# Fitting a nanobody to a DUF718 domain

How can a binder grip a mostly helical surface where nonpolar side chains lie among polar and charged ones? It must cover the greasy parts without stripping water from charges it cannot pair. That is the problem this site on a bacterial DUF718 domain-containing protein poses for a 115-residue nanobody.

Target sequence: MTAFNAVRFHVKPGQNQAFIAAHQRVDRDWPGLRHVNMIQTGEQTFCIIGEWDSMEDLAAARPHMIATLDTFRDMLEGDTDPVSGPVVLQLK

Starting nanobody: QVQLQESGGGLVQPGGSLRLSCAASGSISSFLGVGWYRQPPGKQREWVATILRFGALYYADSVKGRFAISRDNAKNTVYLQMNDLKPEDTAVYYCNAFTVRGSSWGQGTQVTVSS

Co-folded model of the target and the binder:
Amino acid sequence: MTAFNAVRFHVKPGQNQAFIAAHQRVDRDWPGLRHVNMIQTGEQTFCIIGEWDSMEDLAAARPHMIATLDTFRDMLEGDTDPVSGPVVLQLK
Amino acid sequence: QVQLQESGGGLVQPGGSLRLSCAASGSISSFLGVGWYRQPPGKQREWVATILRFGALYYADSVKGRFAISRDNAKNTVYLQMNDLKPEDTAVYYCNAFTVRGSSWGQGTQVTVSS
Repeated sequence: MTAFNAVRFHVKPGQNQAFIAAHQRVDRDWPGLRHVNMIQTGEQTFCIIGEWDSMEDLAAARPHMIATLDTFRDMLEGDTDPVSGPVVLQLK
Repeated sequence: QVQLQESGGGLVQPGGSLRLSCAASGSISSFLGVGWYRQPPGKQREWVATILRFGALYYADSVKGRFAISRDNAKNTVYLQMNDLKPEDTAVYYCNAFTVRGSSWGQGTQVTVSS
């Protein structure tokens, strides 16, 4: 069943462009990934949202996503607090 | 450049154990992590377990409590200890070492669980 994950980021002052560039260079050839987008939610805050074919595909990719996050943690403030889950109601 | 070679596969009875090895030709610490995957006969390759360079371990639900992934950096080798093996574990097992820009695969080792 379709699944989603979301990760929120608080980026250190002056690091926004480097943060976006770091995400652009990641190869996301992960099975079951449909779409992934990064939105800006405030001056220094971003959220990346992924849509997956299944919870199983998301789980297989989670170690890759965690390892990727580790490569740019020095640009971030605080914890990221990731969430994920299956779609229980599709409204559109 | 970096080459991976799996070993330790074979024929084993249900309930038995095997230890797979994934040896790298270069420093394994240059990767973000190493994962084990398997391809059962007639099925798509599926994820089994991953160890990240900082030591975090992840397992597929189907193998939790039976399989253990580990690493020896001095030997540039990642292991998969497989216990309480079942016929459903029959597959070619592959290791994969990955970075942000891509990954390297080994050639695979056959594991057959049969009574």

All structures and outcomes here are computed predictions about the interface, not measurements. Numbering runs sequentially along each chain, not by an antibody scheme. Each step makes one swap in the nanobody's binding loops (CDR1 to CDR3), starting from the best design so far, and only improvements carry forward.

## R101P

R101 in CDR3 rests against target R25. Would proline here be a predicted step backward?

Yes, a large one, and the starting design stays. The variant cannot be placed reliably on the target. Proline restricts the backbone, so it may distort the loop right where binder V100 makes a backbone hydrogen bond with target D27.

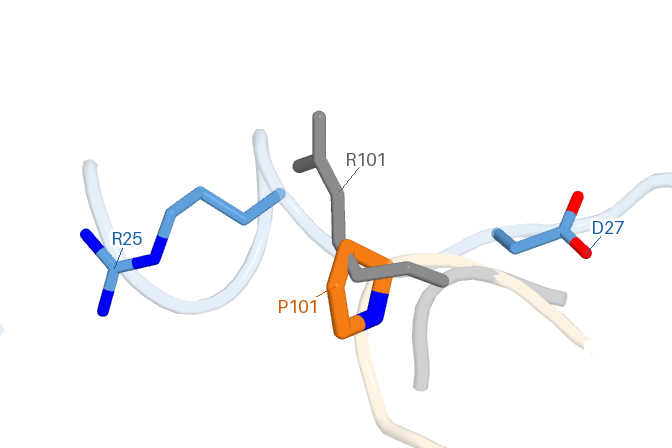
R101P is shown with target R25 and D27, with the old side chain gray, the new one orange and target residues blue. Dashes in these pictures mark polar contacts in a single prediction; the discussion ignores those that don't recur across predictions.

## F54R

F54 in CDR2 lies against target D70. True or false: arginine here is predicted to favor binding.

True, and F54R carries forward. R54 only grazes target D70 in this structure, so closer packing does not explain the gain. A flexible, positive side chain may suit an acidic neighbor better than a nonpolar ring does.

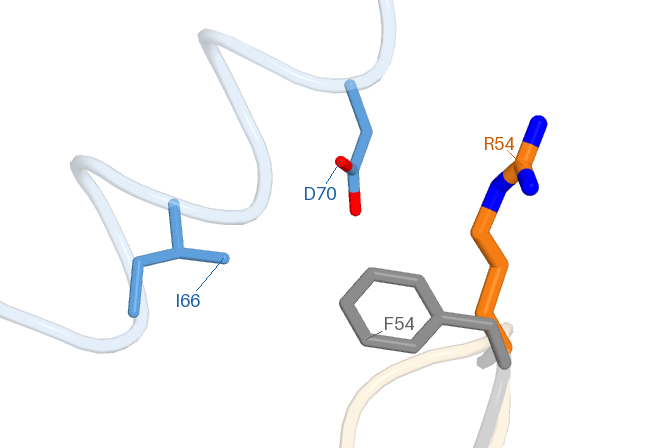
F54R is shown with target I66 and D70.

## F98L

F98 in CDR3 presses on target H64 and A67. Is leucine a predicted improvement over the best design so far?

No, it is a long step backward, leaving no dependable binding pose. Leucine is still hydrophobic, which suggests that the ring's size or flat shape matters against this helix.

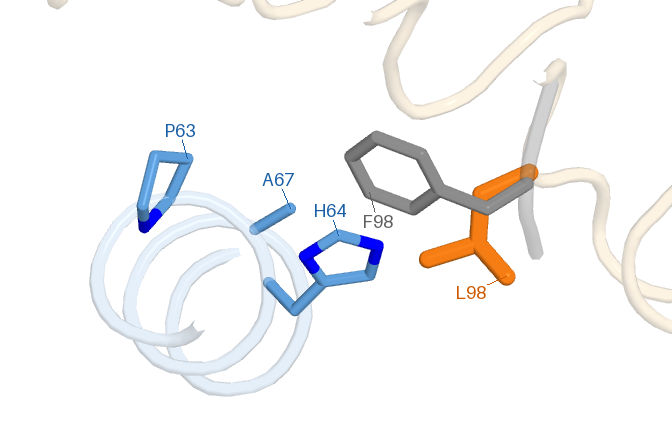
F98L is overlaid on the earlier design's pose, with target P63, H64 and A67.

## G102E

G102 in CDR3 just brushes target D27. How does glutamate fare here in the prediction?

It fares worse. E102 also only brushes target D27, and binder L52 loses contact with target I66. Repulsion between the two acids is a plausible cause, as is the loss of glycine's backbone freedom.

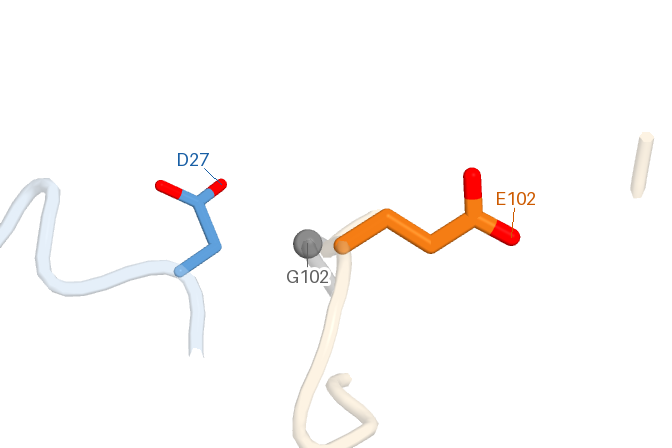
G102E is shown with target D27.

## L52Y

L52 in CDR2 nestles against target P63, I66 and A67. Is the tyrosine variant worth making if the goal is tighter binding?

No, it is predicted to bind far worse, and its position on the target is uncertain. This nonpolar patch probably has little room for a long, rigid ring tipped with a hydroxyl.

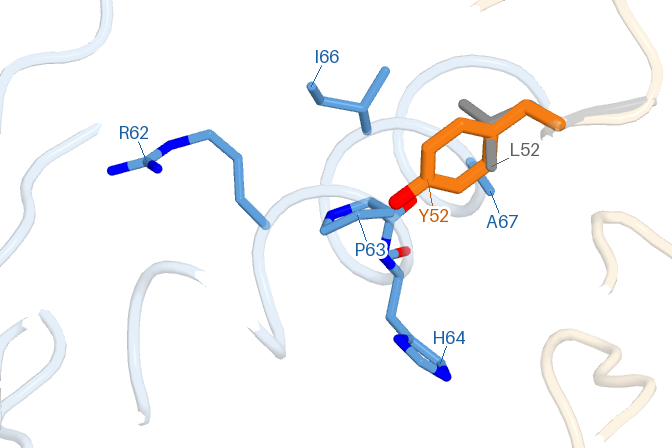
L52Y is overlaid on the earlier design's pose, with target R62, P63, H64, I66 and A67.

## R54Y

R54 in CDR2 makes glancing contact with target D70. Should we expect tyrosine to leave binding intact, or change it?

Expect a change for the worse. Y54 finds no consistent partner, and binder L52 slips off target I66. Both aromatic residues tried here trail arginine, which fits a preference for positive charge near target D70.

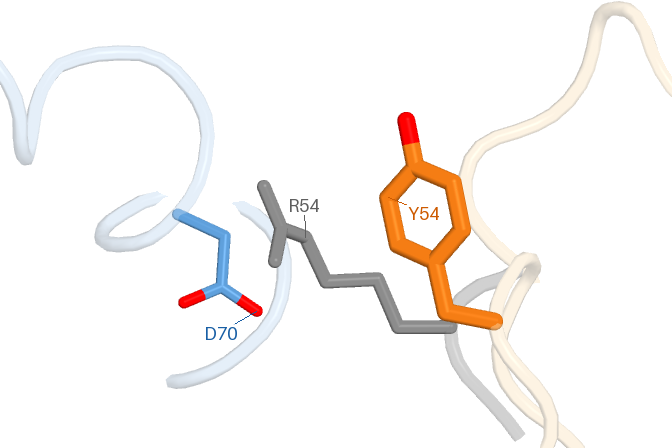
R54Y is shown with target D70.

## N96Y

N96, at the base of CDR3, lightly touches target H64. Would tyrosine set predicted binding back?

Yes, it worsens. Y96 makes no lasting contact with the target, and binder V100 loses its packing against target T68. The bulky ring may nudge the loop out of place while adding nothing itself.

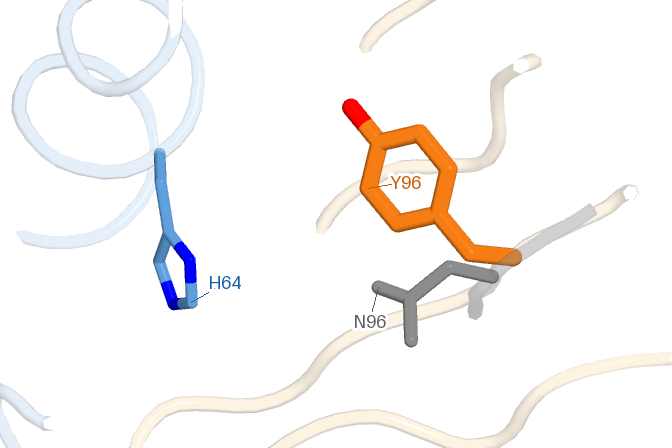
N96Y is shown with target H64.

## V100A

V100 in CDR3 sits against target V26 and T68, and its backbone hydrogen-bonds to that of target D27. True or false: alanine would favor modelled binding.

False; it disfavors it. A100 keeps the hydrogen bond but loses the packing. A lone methyl group is probably too short to reach those neighbors, and the backbone bond does not make up for it.

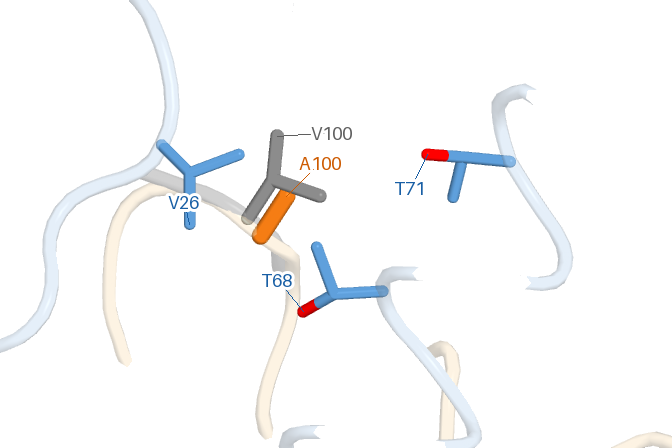
V100A is shown with target V26, T68 and T71.

## F98A

The ring of F98 in CDR3 covers target H64 and A67. Does alanine improve on the best design so far?

No, predicted binding falls sharply, and no convincing pose emerges. Removing the ring likely leaves a gap against the helix that nearby residues cannot fill.

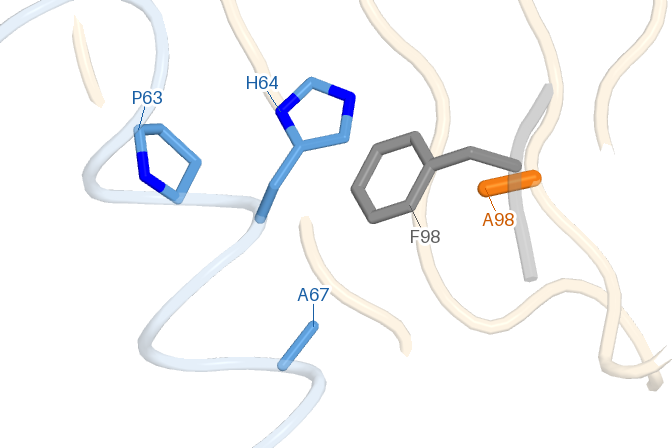
F98A is overlaid on the earlier design's pose, with target P63, H64 and A67.

## F98D

This step replaces the same CDR3 ring, which meets target H64 and A67, with a small acid. How does the variant fare?

It is predicted to fare far worse. The nanobody adopts a different pose, with D98 against target A59 and R62 and salt-bridged to the latter. That ion pair apparently cannot replace the ring's fit: a new contact need not mean a better interface.

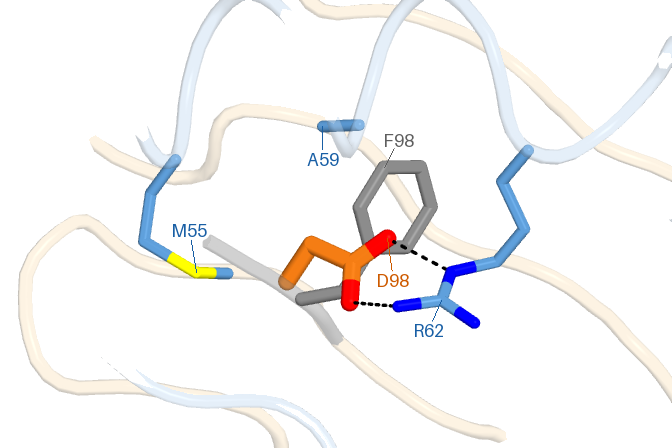
F98D is shown with target M55, A59 and R62, with the earlier binder overlaid on the variant's pose.

## L32V

L32 in CDR1 leans on target A67 and T71. Is the valine variant worth synthesizing for a tighter grip?

No, its computed binding is much worse. V32 still meets target A67 but no longer reaches T71. Both side chains are nonpolar, so leucine's extra length is the likely difference.

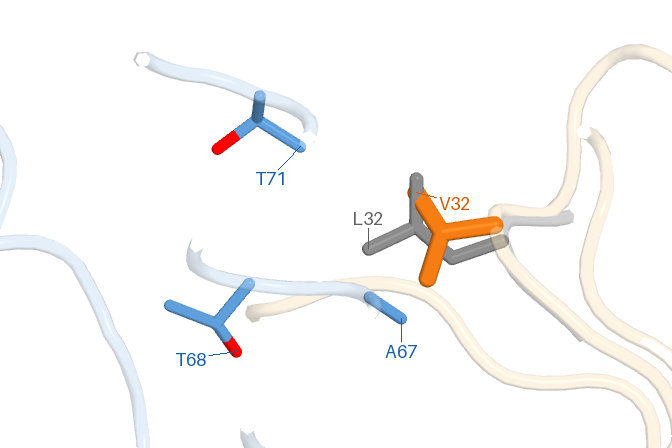
L32V is shown with target A67, T68 and T71.

## R101K

R101 in CDR3 lies along target R25. Should lysine preserve predicted binding, or shift it?

It leaves it about intact, so arginine stays. K101 packs against target R25, hydrogen-bonds to that residue's backbone and forms a salt bridge with target D27. These contacts bring no clear gain, suggesting that either long, positive side chain can serve.

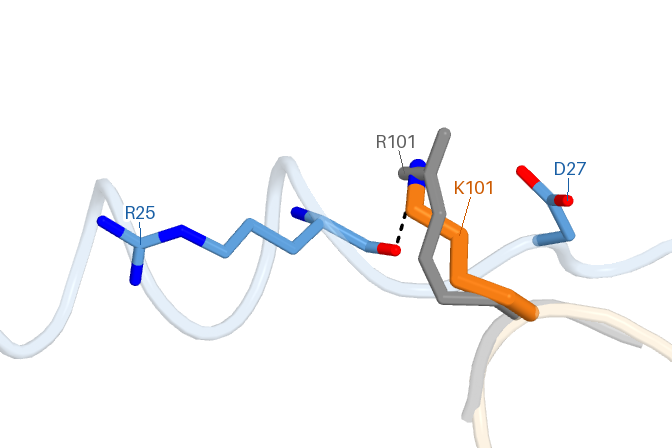
R101K is shown with target R25 and D27.

## V100R

V100 in CDR3 contacts target V26 and T68 and pairs with the backbone of target D27. Would arginine be a step backward?

Yes, predicted binding worsens greatly, with no trustworthy pose. The space that valine occupies is probably too confined, or too sheltered from water, for a long, charged side chain.

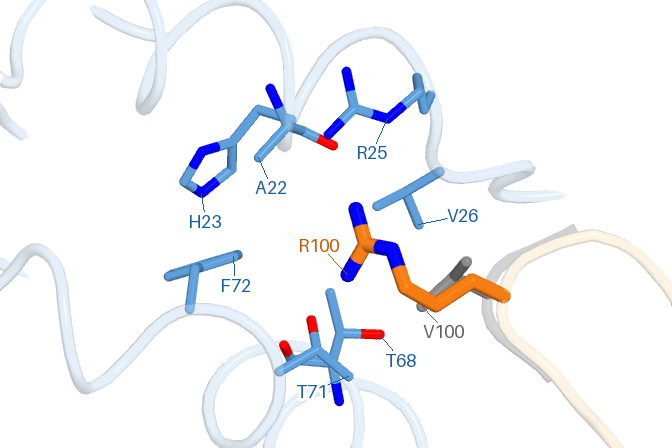
V100R is overlaid on the earlier design's pose, with target residues including V26, T68 and T71.

## L32R

L32 in CDR1 spans target A67 and T71, one helical turn apart. True or false: arginine is expected to help binding.

False; it is expected to hurt badly, and the variant has no well-defined placement. Taken with the valine result, this suggests that the position needs both reach and nonpolar character.

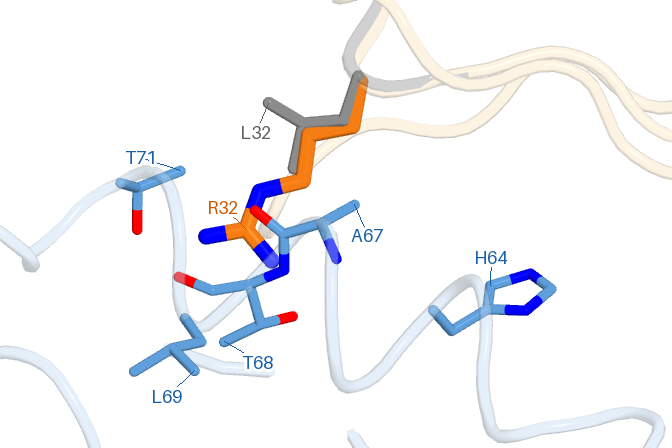
L32R is overlaid on the earlier design's pose, with target H64, A67, T68, L69 and T71.

## R101N

R101 in CDR3 packs against target R25. Is asparagine a modelled improvement over the best design so far?

No, it is a step backward. N101 only skims target R25 and D27, while binder V100 trades contact with target T68 for T71. Since lysine is tolerated here and asparagine and proline fall short, length, positive charge or both probably matter.

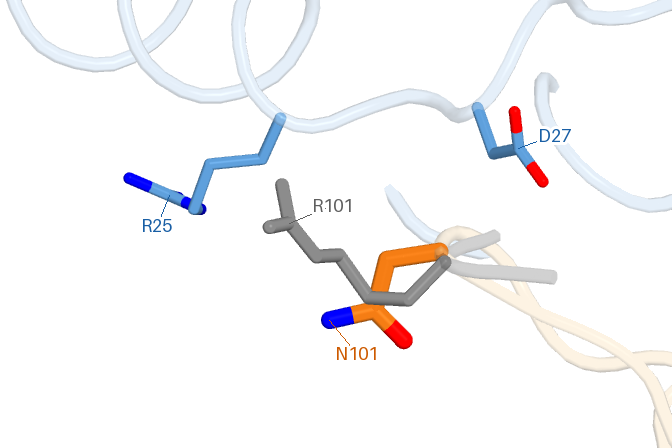
R101N is shown with target R25 and D27.

## V100L

V100 in CDR3 touches target V26 and T68, beside its backbone bond to target D27. How does leucine compare in predicted binding?

It fares better, and V100L carries forward. L100 keeps those contacts and also reaches target T71. Leucine seems to fill space that alanine and valine leave open, without arginine's charge or excess length.

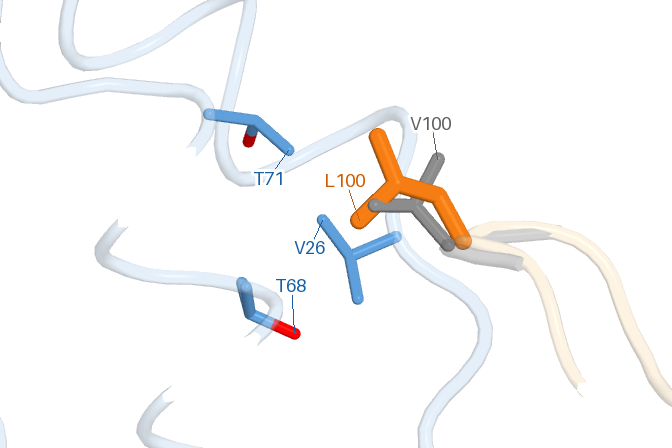
V100L is shown with target V26, T68 and T71.

## F98T

With L100 in place, F98 in CDR3 still rests on target H64 and A67. Is the threonine variant worth making for tighter binding?

No, it is predicted to bind far worse, and no reliable pose is found. Like leucine, alanine and aspartate, threonine probably lacks the broad, flat surface that this spot needs.

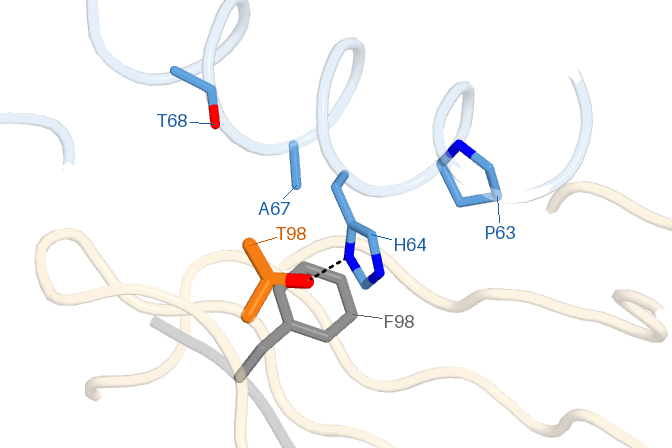
F98T is overlaid on the earlier design's pose, with target P63, H64, A67 and T68.

## The resulting design

The best design overall is F54R+V100L. Its predicted binding is far better than that of the starting nanobody, and its interface is modelled with moderate confidence.

Final sequence: QVQLQESGGGLVQPGGSLRLSCAASGSISSFLGVGWYRQPPGKQREWVATILRRGALYYADSVKGRFAISRDNAKNTVYLQMNDLKPEDTAVYYCNAFTLRGSSWGQGTQVTVSS

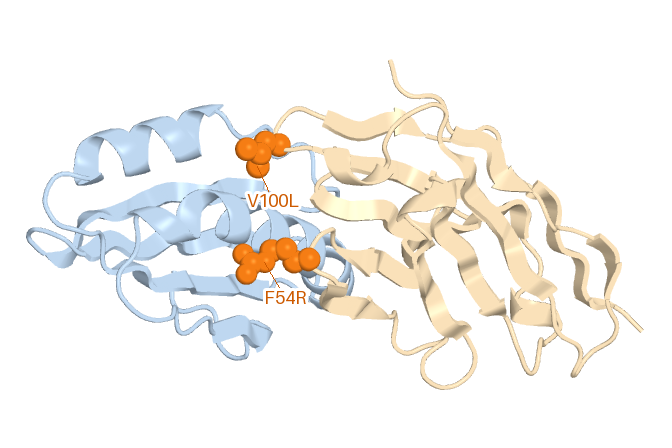
The whole final complex is shown with the target pale blue, the binder pale orange and the side chains changed by F54R+V100L as orange spheres.

## What this target wants from a binder

The predictions favor closely fitted nonpolar side chains along the helical stretch from target P63 to T71. Binder position 98 prefers phenylalanine, against target H64 and A67, to every replacement tried, though no other ring was tested. Leucine suits binder position 32, over target A67 and T71, and position 52, over target P63, I66 and A67. It also suits position 100, where it reaches target V26, T68 and T71 while its backbone bonds to target D27. Binder W47, T50 and Y58 add packing, but their preferences remain untested.

Beside these nonpolar contacts, the predictions favor long, positive side chains near the target's acids. Arginine or lysine serves at binder position 101, and in the final structure R101 hydrogen-bonds to the backbone of target R25 and forms a salt bridge with target D27. Binder R54 ends up against target D70, although the like charge of target R73 is close by.

The predictions argue against shortening binder residues 32, 98 or 100, or introducing charge there. They also disfavor tyrosine at 52, 54 or 96, proline or asparagine at 101, and glutamate at 102, next to target D27.